# A minibinder against a Wilnyevirus KTSC domain-containing protein

## The starting design

The starting design was an 80-residue minibinder modelled against a KTSC domain-containing protein from Wilnyevirus. All structures and binding effects described here were predicted by computation, and none was measured in a laboratory.

Target: MFFEYTDKAELASSWIRAAYYNSENGELAVEMKNGQSYVYMGVEPDTIKAFGNAYSAGSFYNTKVQGKFPNVYGGAVTMKYGKMETMTAKNTRTYTVRAIVPFEAQIEASSLDEAVRLFVESHSDVKGVTIKEVVVPFGE

Starting binder: LRLRIKGSYNPDLPPSNETTARLLYIMADAGRGRISEAEAKRRVRAALDDGGFSDVNFDFEVVTDPERGQRRVFLDLYRN

In silico complex, binder last:
């Protein structure tokens, strides 16, 4: 099985090698030194940070991960770095919103061409934009 | 030109920015009375097909609200 990740924590532990997190789907993979890995779902992004900063990675796993999230896989996993803007070693992550979230925008412009351009520019970096209603005053 | 635009962020049904721009144009022109509802529907079908969304269906409606001095243009995209 492949596991794509956006964040990785190298762990100082006698039995846990590393933890890998995918911010696109909320999955956490915990790689053991024995070659087994376990994948959990529904994991918050703060968990990978806390895991990497824990005084005891083994204690963190036993108390905060194992039995707290559904385990959806166990076995051999090939870790693959996911798509990120990672040209620099920055403390920046990209999250994908996977819910239907309503929005409303009001655009004033000199022309329809300008209004369309302004709307697209303000929403160009948000995937999944779906327009449902446009309200047009008379005389426009 | 003043427009109020309502919609949603839905990662499972995402037109491209180009397709979104075309759809906004069509909806605004229908709301301005520049094209008929029937013509707007034809243009929506073409925009979706050109954008790679031939598997996406839609409902389209123009509702005139004379009390508020406006037209409301609705577009609902869905897959079967």
């Amino acid at each position: 099985m492949f596991f794509e990740y956006t964040d990785k924590a190298e762990l100082a532990s006698s039995w846990i090698r590393a933890a890998y997190y995918n911010s696109e789907n909320g999955e956490l993979a915990v790689e053991m030194k024995n070659g087994q890995s376990y994948v959990y779902m529904g994991v918050e992004p703060d968990t990978i940070k806390a895991f990497g900063n824990a005084y005891s990675a083994g204690s963190f796993y036993n108390t905060k991960v194992q039995g707290k999230f559904p385990n959806v896989y166990g076995g051999a996993v090939t870790m693959k770095y996911g798509k990120m803007e990672t040209m620099t070693a920055k403390n920046t992550r990209t999250y994908t919103v996977r819910a239907i979230v309503p929005f409303e925008a009001q655009i004033e412009a000199s022309s329809l061409d300008e209004a369309v351009r302004l709307f697209v520019e303000s929403h160009s970096d948000v995937k999944g934009v779906t327009i449902k209603e446009v309200v047009v005053p008379f005389g426009e | 030109l003043r427009l109020r635009i309502k919609g949603s962020y839905n990662p499972d049904l995402p037109p491209s920015n180009e397709t979104t721009a075309r759809l906004l144009y069509i909806m605004a022109d229908a709301g301005r009375g520049r094209i008929s509802e029937a013509e707007a529907k034809r243009r929506v079908r073409a925009a979706l097909d050109d954008g790679g969304f031939s598997d996406v269906n839609f409902d389209f409606e123009v509702v005139t609200d004379p009390e508020r001095g406006q037209r409301r243009v609705f577009l609902d995209l869905y897959r079967n």

The binder's first strand paired with two target strands, Val101–Ala109 and Thr130–Val135, while its third strand ran along target Lys132–Phe138. Its first helix lay against Leu112, Val116, Phe119 and Val120 of a target helix. Below, residues numbered up to 80 belong to the binder and higher numbers to the target. Each design was made from, and compared with, the baseline, meaning the best design so far.

## The first strand, loop and helix

The first design changed Ile5 to Thr and Arg32 to Lys. Ile5 had packed against target Phe119 and Ile131, and Arg32 had hydrogen-bonded to the Glu140 backbone. This was a much poorer predicted binder, with no reliable placement on the target. A small polar threonine probably suited the hydrophobic site badly, although the shorter lysine may have contributed.

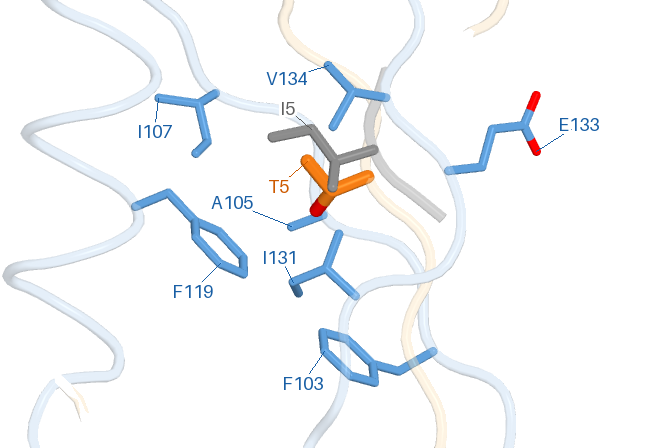
Ile5 to Thr near Phe119 and Ile131, with the old side chain gray, the new one orange and target residues blue. The close-ups each come from a single predicted structure, whose polar contacts are dashed; only those that persist from model to model count as bonds in the text.

The next replacements were Lys6 to Pro and Ser8 to Val. Lys6 had paired with the backbone of target Lys132 and Glu133 and formed a salt bridge to Glu133, while Ser8 paired with Thr130. A much poorer predicted binder resulted, again without a dependable pose. Proline lacks the backbone NH used in strand pairing, making it the likelier cause.

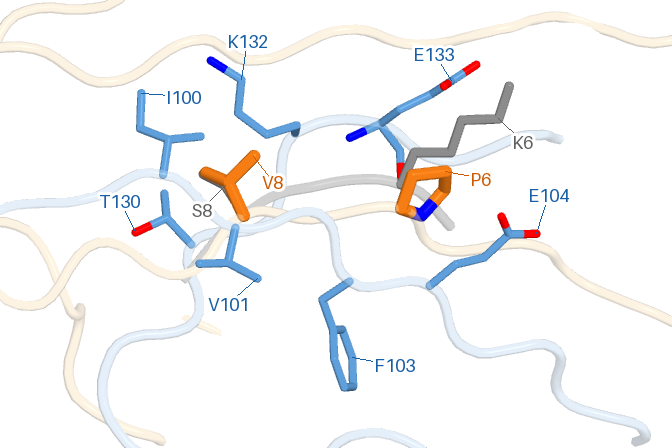
Lys6 to Pro and Ser8 to Val near target Thr130, Lys132 and Glu133.

Ser8 to Val was then combined with Asp29 to Glu, at a helix position that had only grazed target Leu112. The design was a better predicted binder and became the baseline. Val8 kept the backbone bond and added packing against Ile100, Val101 and Lys132, while Glu29 reached Leu112. Valine's preference for strands and glutamate's extra length may both have helped.

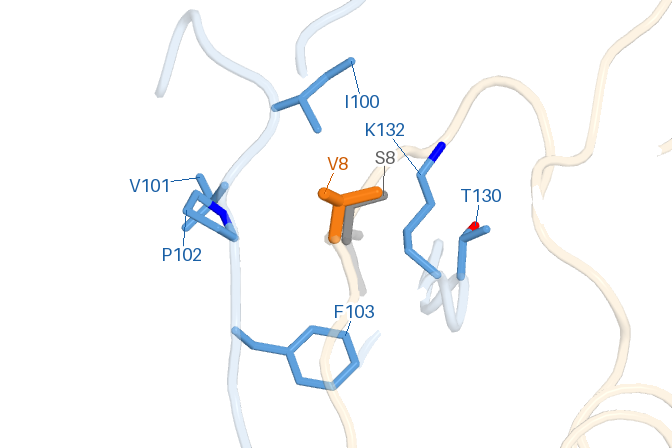
Ser8 to Val near target Ile100, Val101 and Lys132, with the old binder laid onto the new pose.

In the loop, Asn10 was changed to Thr and Pro15 to Phe. Asn10 had touched target Ile100 and bonded to the Gly128 backbone; Pro15 scarcely reached Val129 and Thr130. This too was a better predicted binder, and both replacements were carried forward. Thr10 made the same contacts and Phe15 remained peripheral, so the contacts did not explain the gain.

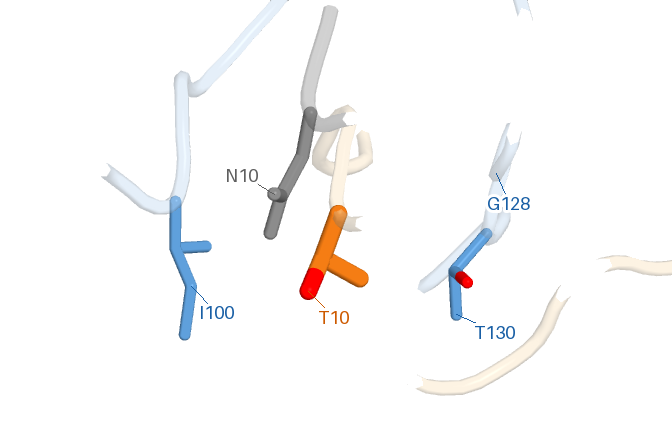
Asn10 to Thr beside target Ile100 and Gly128.

Leu1 to Trp and Leu24 to Ile altered residues that had packed against target Leu112 and Glu140, and against Val116, Phe119 and Ile131, respectively. The pair gave a much poorer predicted binder. Trp1 added contacts with Ser111 and Val136, but Ile24 and its neighbor Tyr25 both lost Val116. The bulky ring or the branched isoleucine may have disturbed how the helices met.

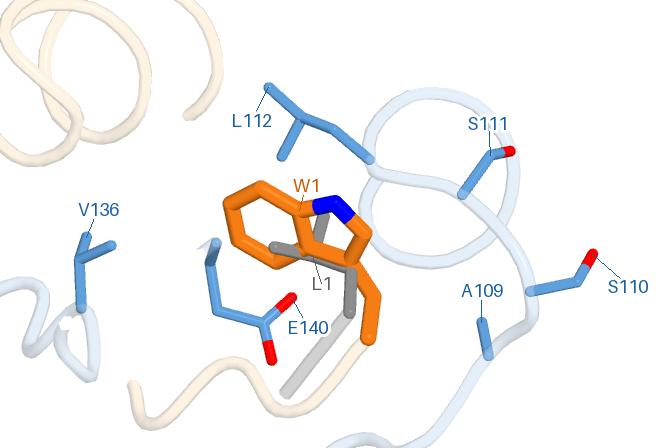
Leu1 to Trp near target Ser111, Leu112 and Val136, with the old binder laid onto the new pose.

## The third strand and nearby positions

Gly31, in marginal contact with target Val136, was changed to Glu, together with Arg71 to Pro. Arg71 had paired with the Val136 backbone and lain against Phe138. The design was a much poorer predicted binder and could not be placed with confidence. Proline probably interrupted the strand pairing, and glutamate may have crowded the space left by glycine.

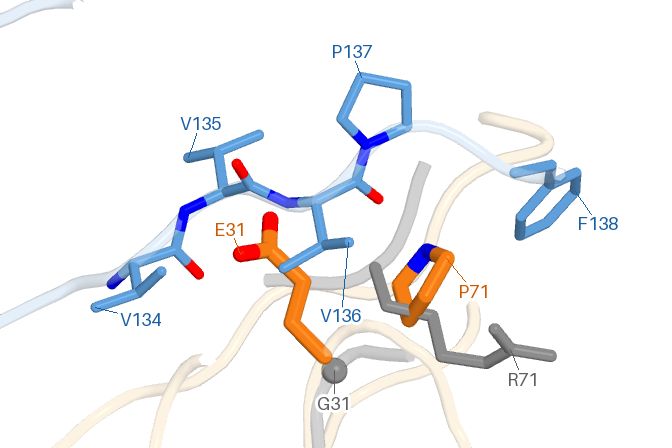
Gly31 to Glu and Arg71 to Pro near target Val136 and Phe138, with the variant laid onto the earlier pose.

Thr10 to Asn, at the contact with target Ile100 and Gly128, was paired with Gln70 to Arg, which altered a side chain resting on Val135. The result was a comparable predicted binder, and the baseline stayed. Asn10 kept the Gly128 bond without touching Ile100, and Arg70 still met Val135. Threonine therefore seemed dispensable at position 10.

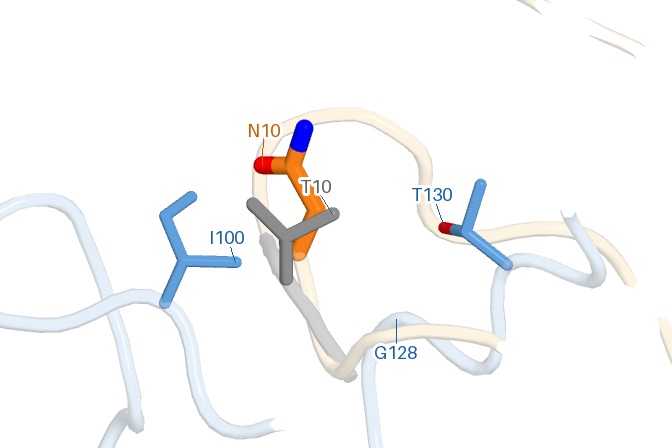
Thr10 to Asn beside target Ile100 and Gly128.

Val8 to Glu and Gln70 to Tyr followed, at residues packed against target Ile100 and Val135, respectively. They produced a poorer predicted binder. Both contacts survived and Glu8 also touched Lys132, although Arg72 lost Val135. Glutamate's weaker preference for strands is a possible reason, but its effect was not separated from that of Tyr70.

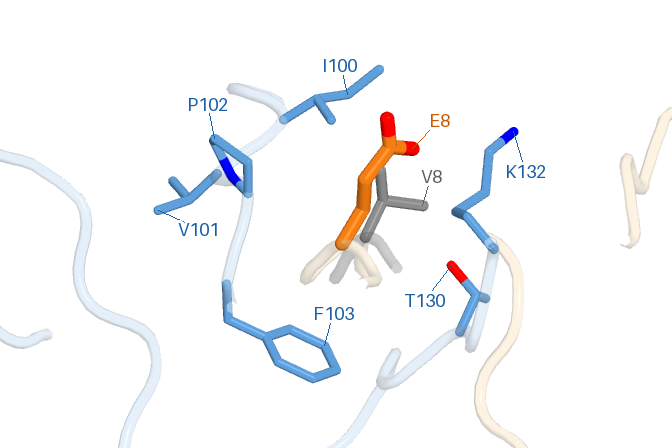
Val8 to Glu near target Ile100, Thr130 and Lys132.

Another design changed Leu3 to Tyr and Leu75 to Gln. Leu3 had packed against target Val136, and Leu75 had paired with the Lys132 backbone. It was a much poorer predicted binder, even though Tyr3 added Leu112 and Glu140 and Gln75 gained a hydrogen bond to the Ile131 backbone. The aromatic ring may have been too large for position 3.

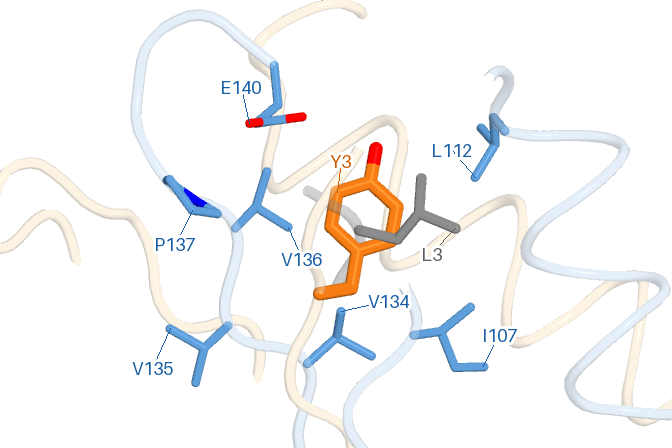
Leu3 to Tyr among target Leu112, Val136 and Glu140.

Arg2 to Met and Arg71 to Ser replaced one arginine hydrogen-bonded to target Glu140 and another lying on Phe138. A poorer predicted binder emerged. Met2 packed against Gln106 and Glu108 without the Glu140 bond, and Ser71 kept its strand pairing but lost Phe138. Those losses, or the removal of positive charge near an acidic surface, may have been responsible.

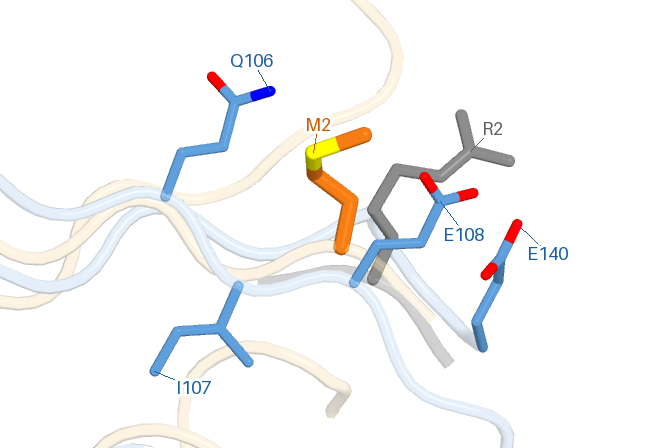
Arg2 to Met near target Gln106, Glu108 and Glu140.

## Along the paired strands and helix face

Arg4 to Ile was combined with Met27 to Arg. Arg4 had formed a salt bridge with target Glu104 and touched Val135, while Met27 packed against Ile131, Glu133 and Val134. This design was a poorer predicted binder. Ile4 kept its strand pairing without the salt bridge, and Arg27 bonded to the Ile131 backbone. Placing a charge against hydrophobic Ile131 and Val134 was plausibly costly.

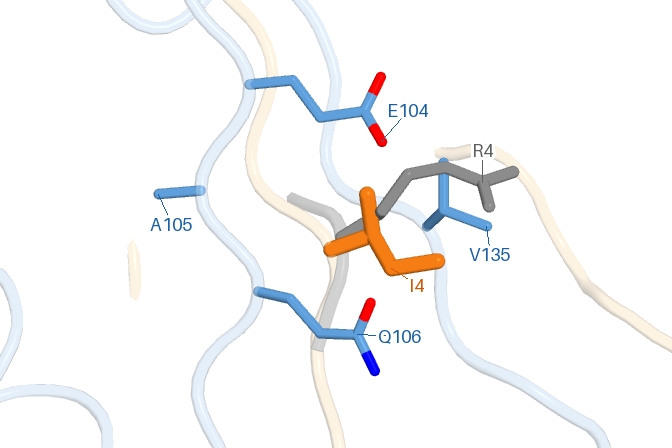
Arg4 to Ile near target Glu104 and Val135.

The same arginine was next changed in Arg4 to Met, along with Asn17 to Asp beside target Val120. The design was neither a better nor a poorer predicted binder and was not retained. Met4 packed against Gln106 and Val135, and Asp17 still touched Val120. The Glu104 salt bridge thus appeared unnecessary, pointing to Arg27 or isoleucine's shape in the preceding loss.

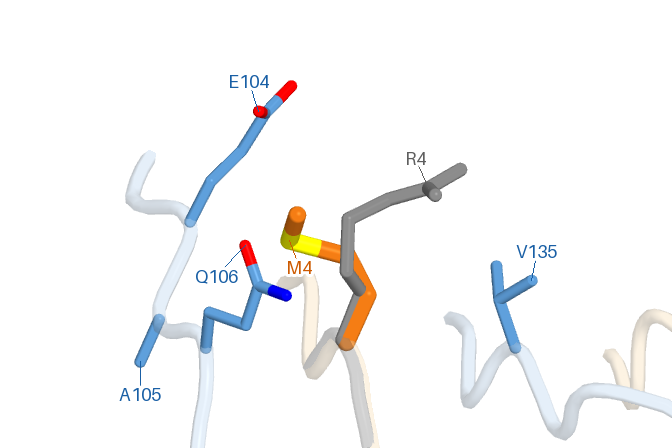
Arg4 to Met near target Glu104, Gln106 and Val135.

Leu3 to Phe, at the Val136 contact, came with Tyr9 to Asp. Tyr9 had filled a target pocket of Val101, Phe103, His123, Val126 and Val129, hydrogen-bonding to His123. Together they made a much poorer predicted binder. Phe3 exchanged Val136 for Leu112 and Val134, while Asp9 touched only Pro102 and lost its backbone pairing. Emptying the pocket was a likely cause, possibly compounded by bulk at position 3.

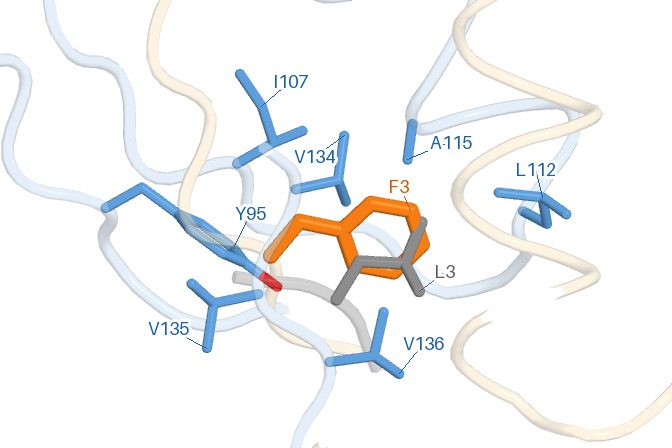
Leu3 to Phe near target Leu112, Val134 and Val136.

## The loop and adjoining strand ends

Leu13 to Tyr changed a residue that only brushed target Gly128 and Thr130, and Leu75 to Glu changed one paired with Lys132. This design was a better predicted binder and became the baseline. Neither residue changed partners, although Arg32 gained contact with Leu112. Attraction between Glu75 and Lys132 was conceivable, but the contacts offered no clear explanation.

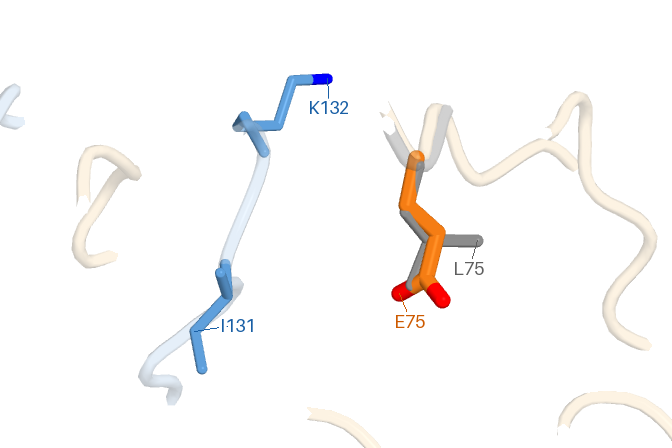
Leu75 to Glu near target Ile131 and Lys132, with the old binder laid onto the new pose.

Tyr9 to Met, in the pocket beside target Phe103 and His123, was tested with Val73 to Tyr, at a residue paired with the Val134 backbone. The outcome was a much poorer predicted binder with no trustworthy pose. Methionine may have filled the pocket inadequately, or Tyr73 may have crowded the adjoining strands.

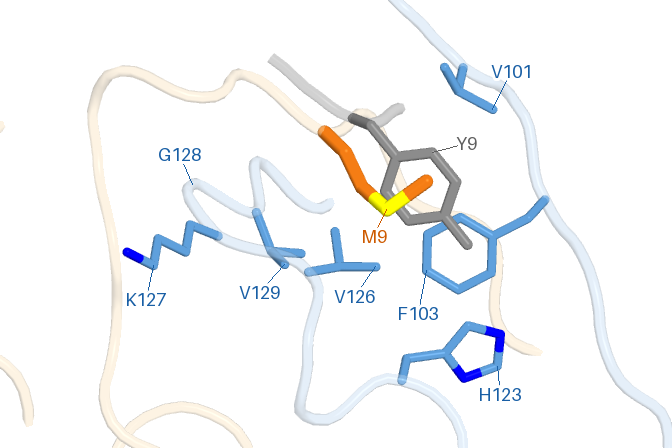
Tyr9 to Met near target Val101, Phe103 and His123.

Lys6 to Ile altered a side chain lying on target Glu104 and Glu133, while Tyr13 to Leu reversed the replacement near Gly128 and Thr130. The design proved a poorer predicted binder. Ile6 preserved the packing and backbone bonds, and Leu13 stayed peripheral. Losing a positive charge between two glutamates may have mattered, as may losing Tyr13.

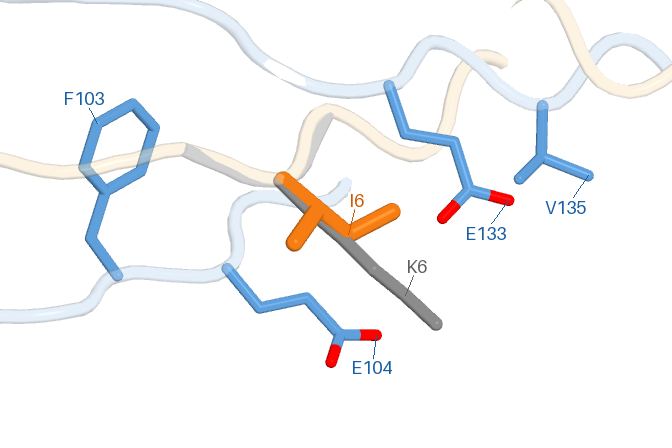
Lys6 to Ile near target Glu104 and Glu133.

Thr10 to Asp and Glu75 to Leu changed residues bonded to the backbones of target Gly128 and Lys132. They yielded an essentially equivalent predicted binder, leaving the baseline in place. Both bonds persisted, although Tyr9 lost its hydrogen bond to His123. Glu75 therefore seemed inessential, which indirectly suggested a role for Tyr13 in the earlier gain.

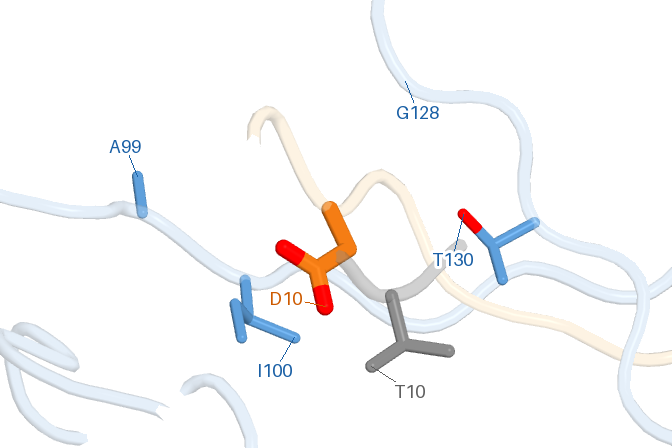
Thr10 to Asp near target Ile100 and Gly128.

Tyr9 to Trp, in the His123 pocket, was combined with Pro11 to Asn, at a residue resting on target Arg98. This was a poorer predicted binder. Trp9 kept Val101, Phe103 and His123 but lost Val126, Val129 and the His123 hydrogen bond, while Asn11 bonded to the Val97 backbone. The larger ring probably fitted less well, and removing proline may have loosened the loop.

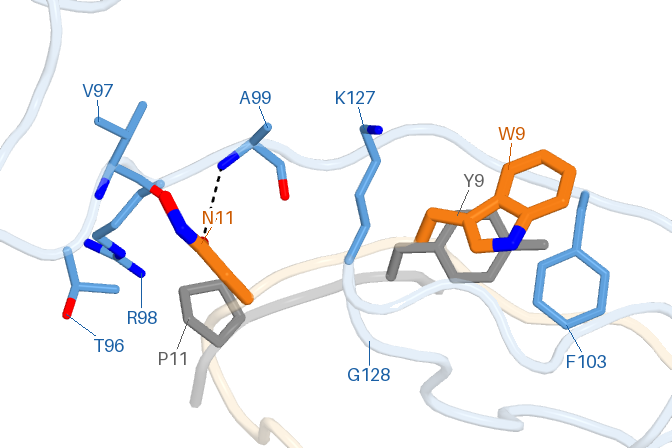
Tyr9 to Trp and Pro11 to Asn near target Val97, Arg98 and Phe103.

## The resulting complex

The best design overall carried Ser8 to Val, Asn10 to Thr, Leu13 to Tyr, Pro15 to Phe, Asp29 to Glu and Leu75 to Glu. It was a much better predicted binder than the starting design, with a confidently modelled interface.

Final binder: LRLRIKGVYTPDYPFSNETTARLLYIMAEAGRGRISEAEAKRRVRAALDDGGFSDVNFDFEVVTDPERGQRRVFEDLYRN

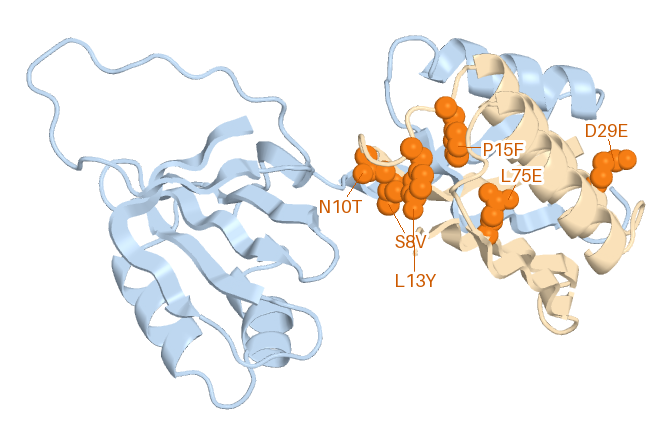
The final complex, with the target pale blue, the binder pale orange and side chains that differ from the start as orange spheres.

## What the target wants

The predictions favored continuous backbone pairing through binder residues 1–9 and 69–75, supported by hydrophobic packing. The preferred side chains were leucine at 1, 3 and 24, isoleucine at 5, methionine at 27 against target Ile131 and Val134, and tyrosine at 9 in the Phe103–His123 pocket. Valine suited position 8 beside Ile100, and the best designs kept positive residues at 2 and 6 near target glutamates and Arg71 on Phe138. Position 10 tolerated several small polar residues, and position 75 accepted leucine or glutamate.

The predictions disfavored designs with proline in the paired strands, aromatic residues at 1, 3 or 73, or polar and charged residues at 5, 9 or 27 in place of the originals. Because replacements were always made in pairs, these individual preferences remain inferences.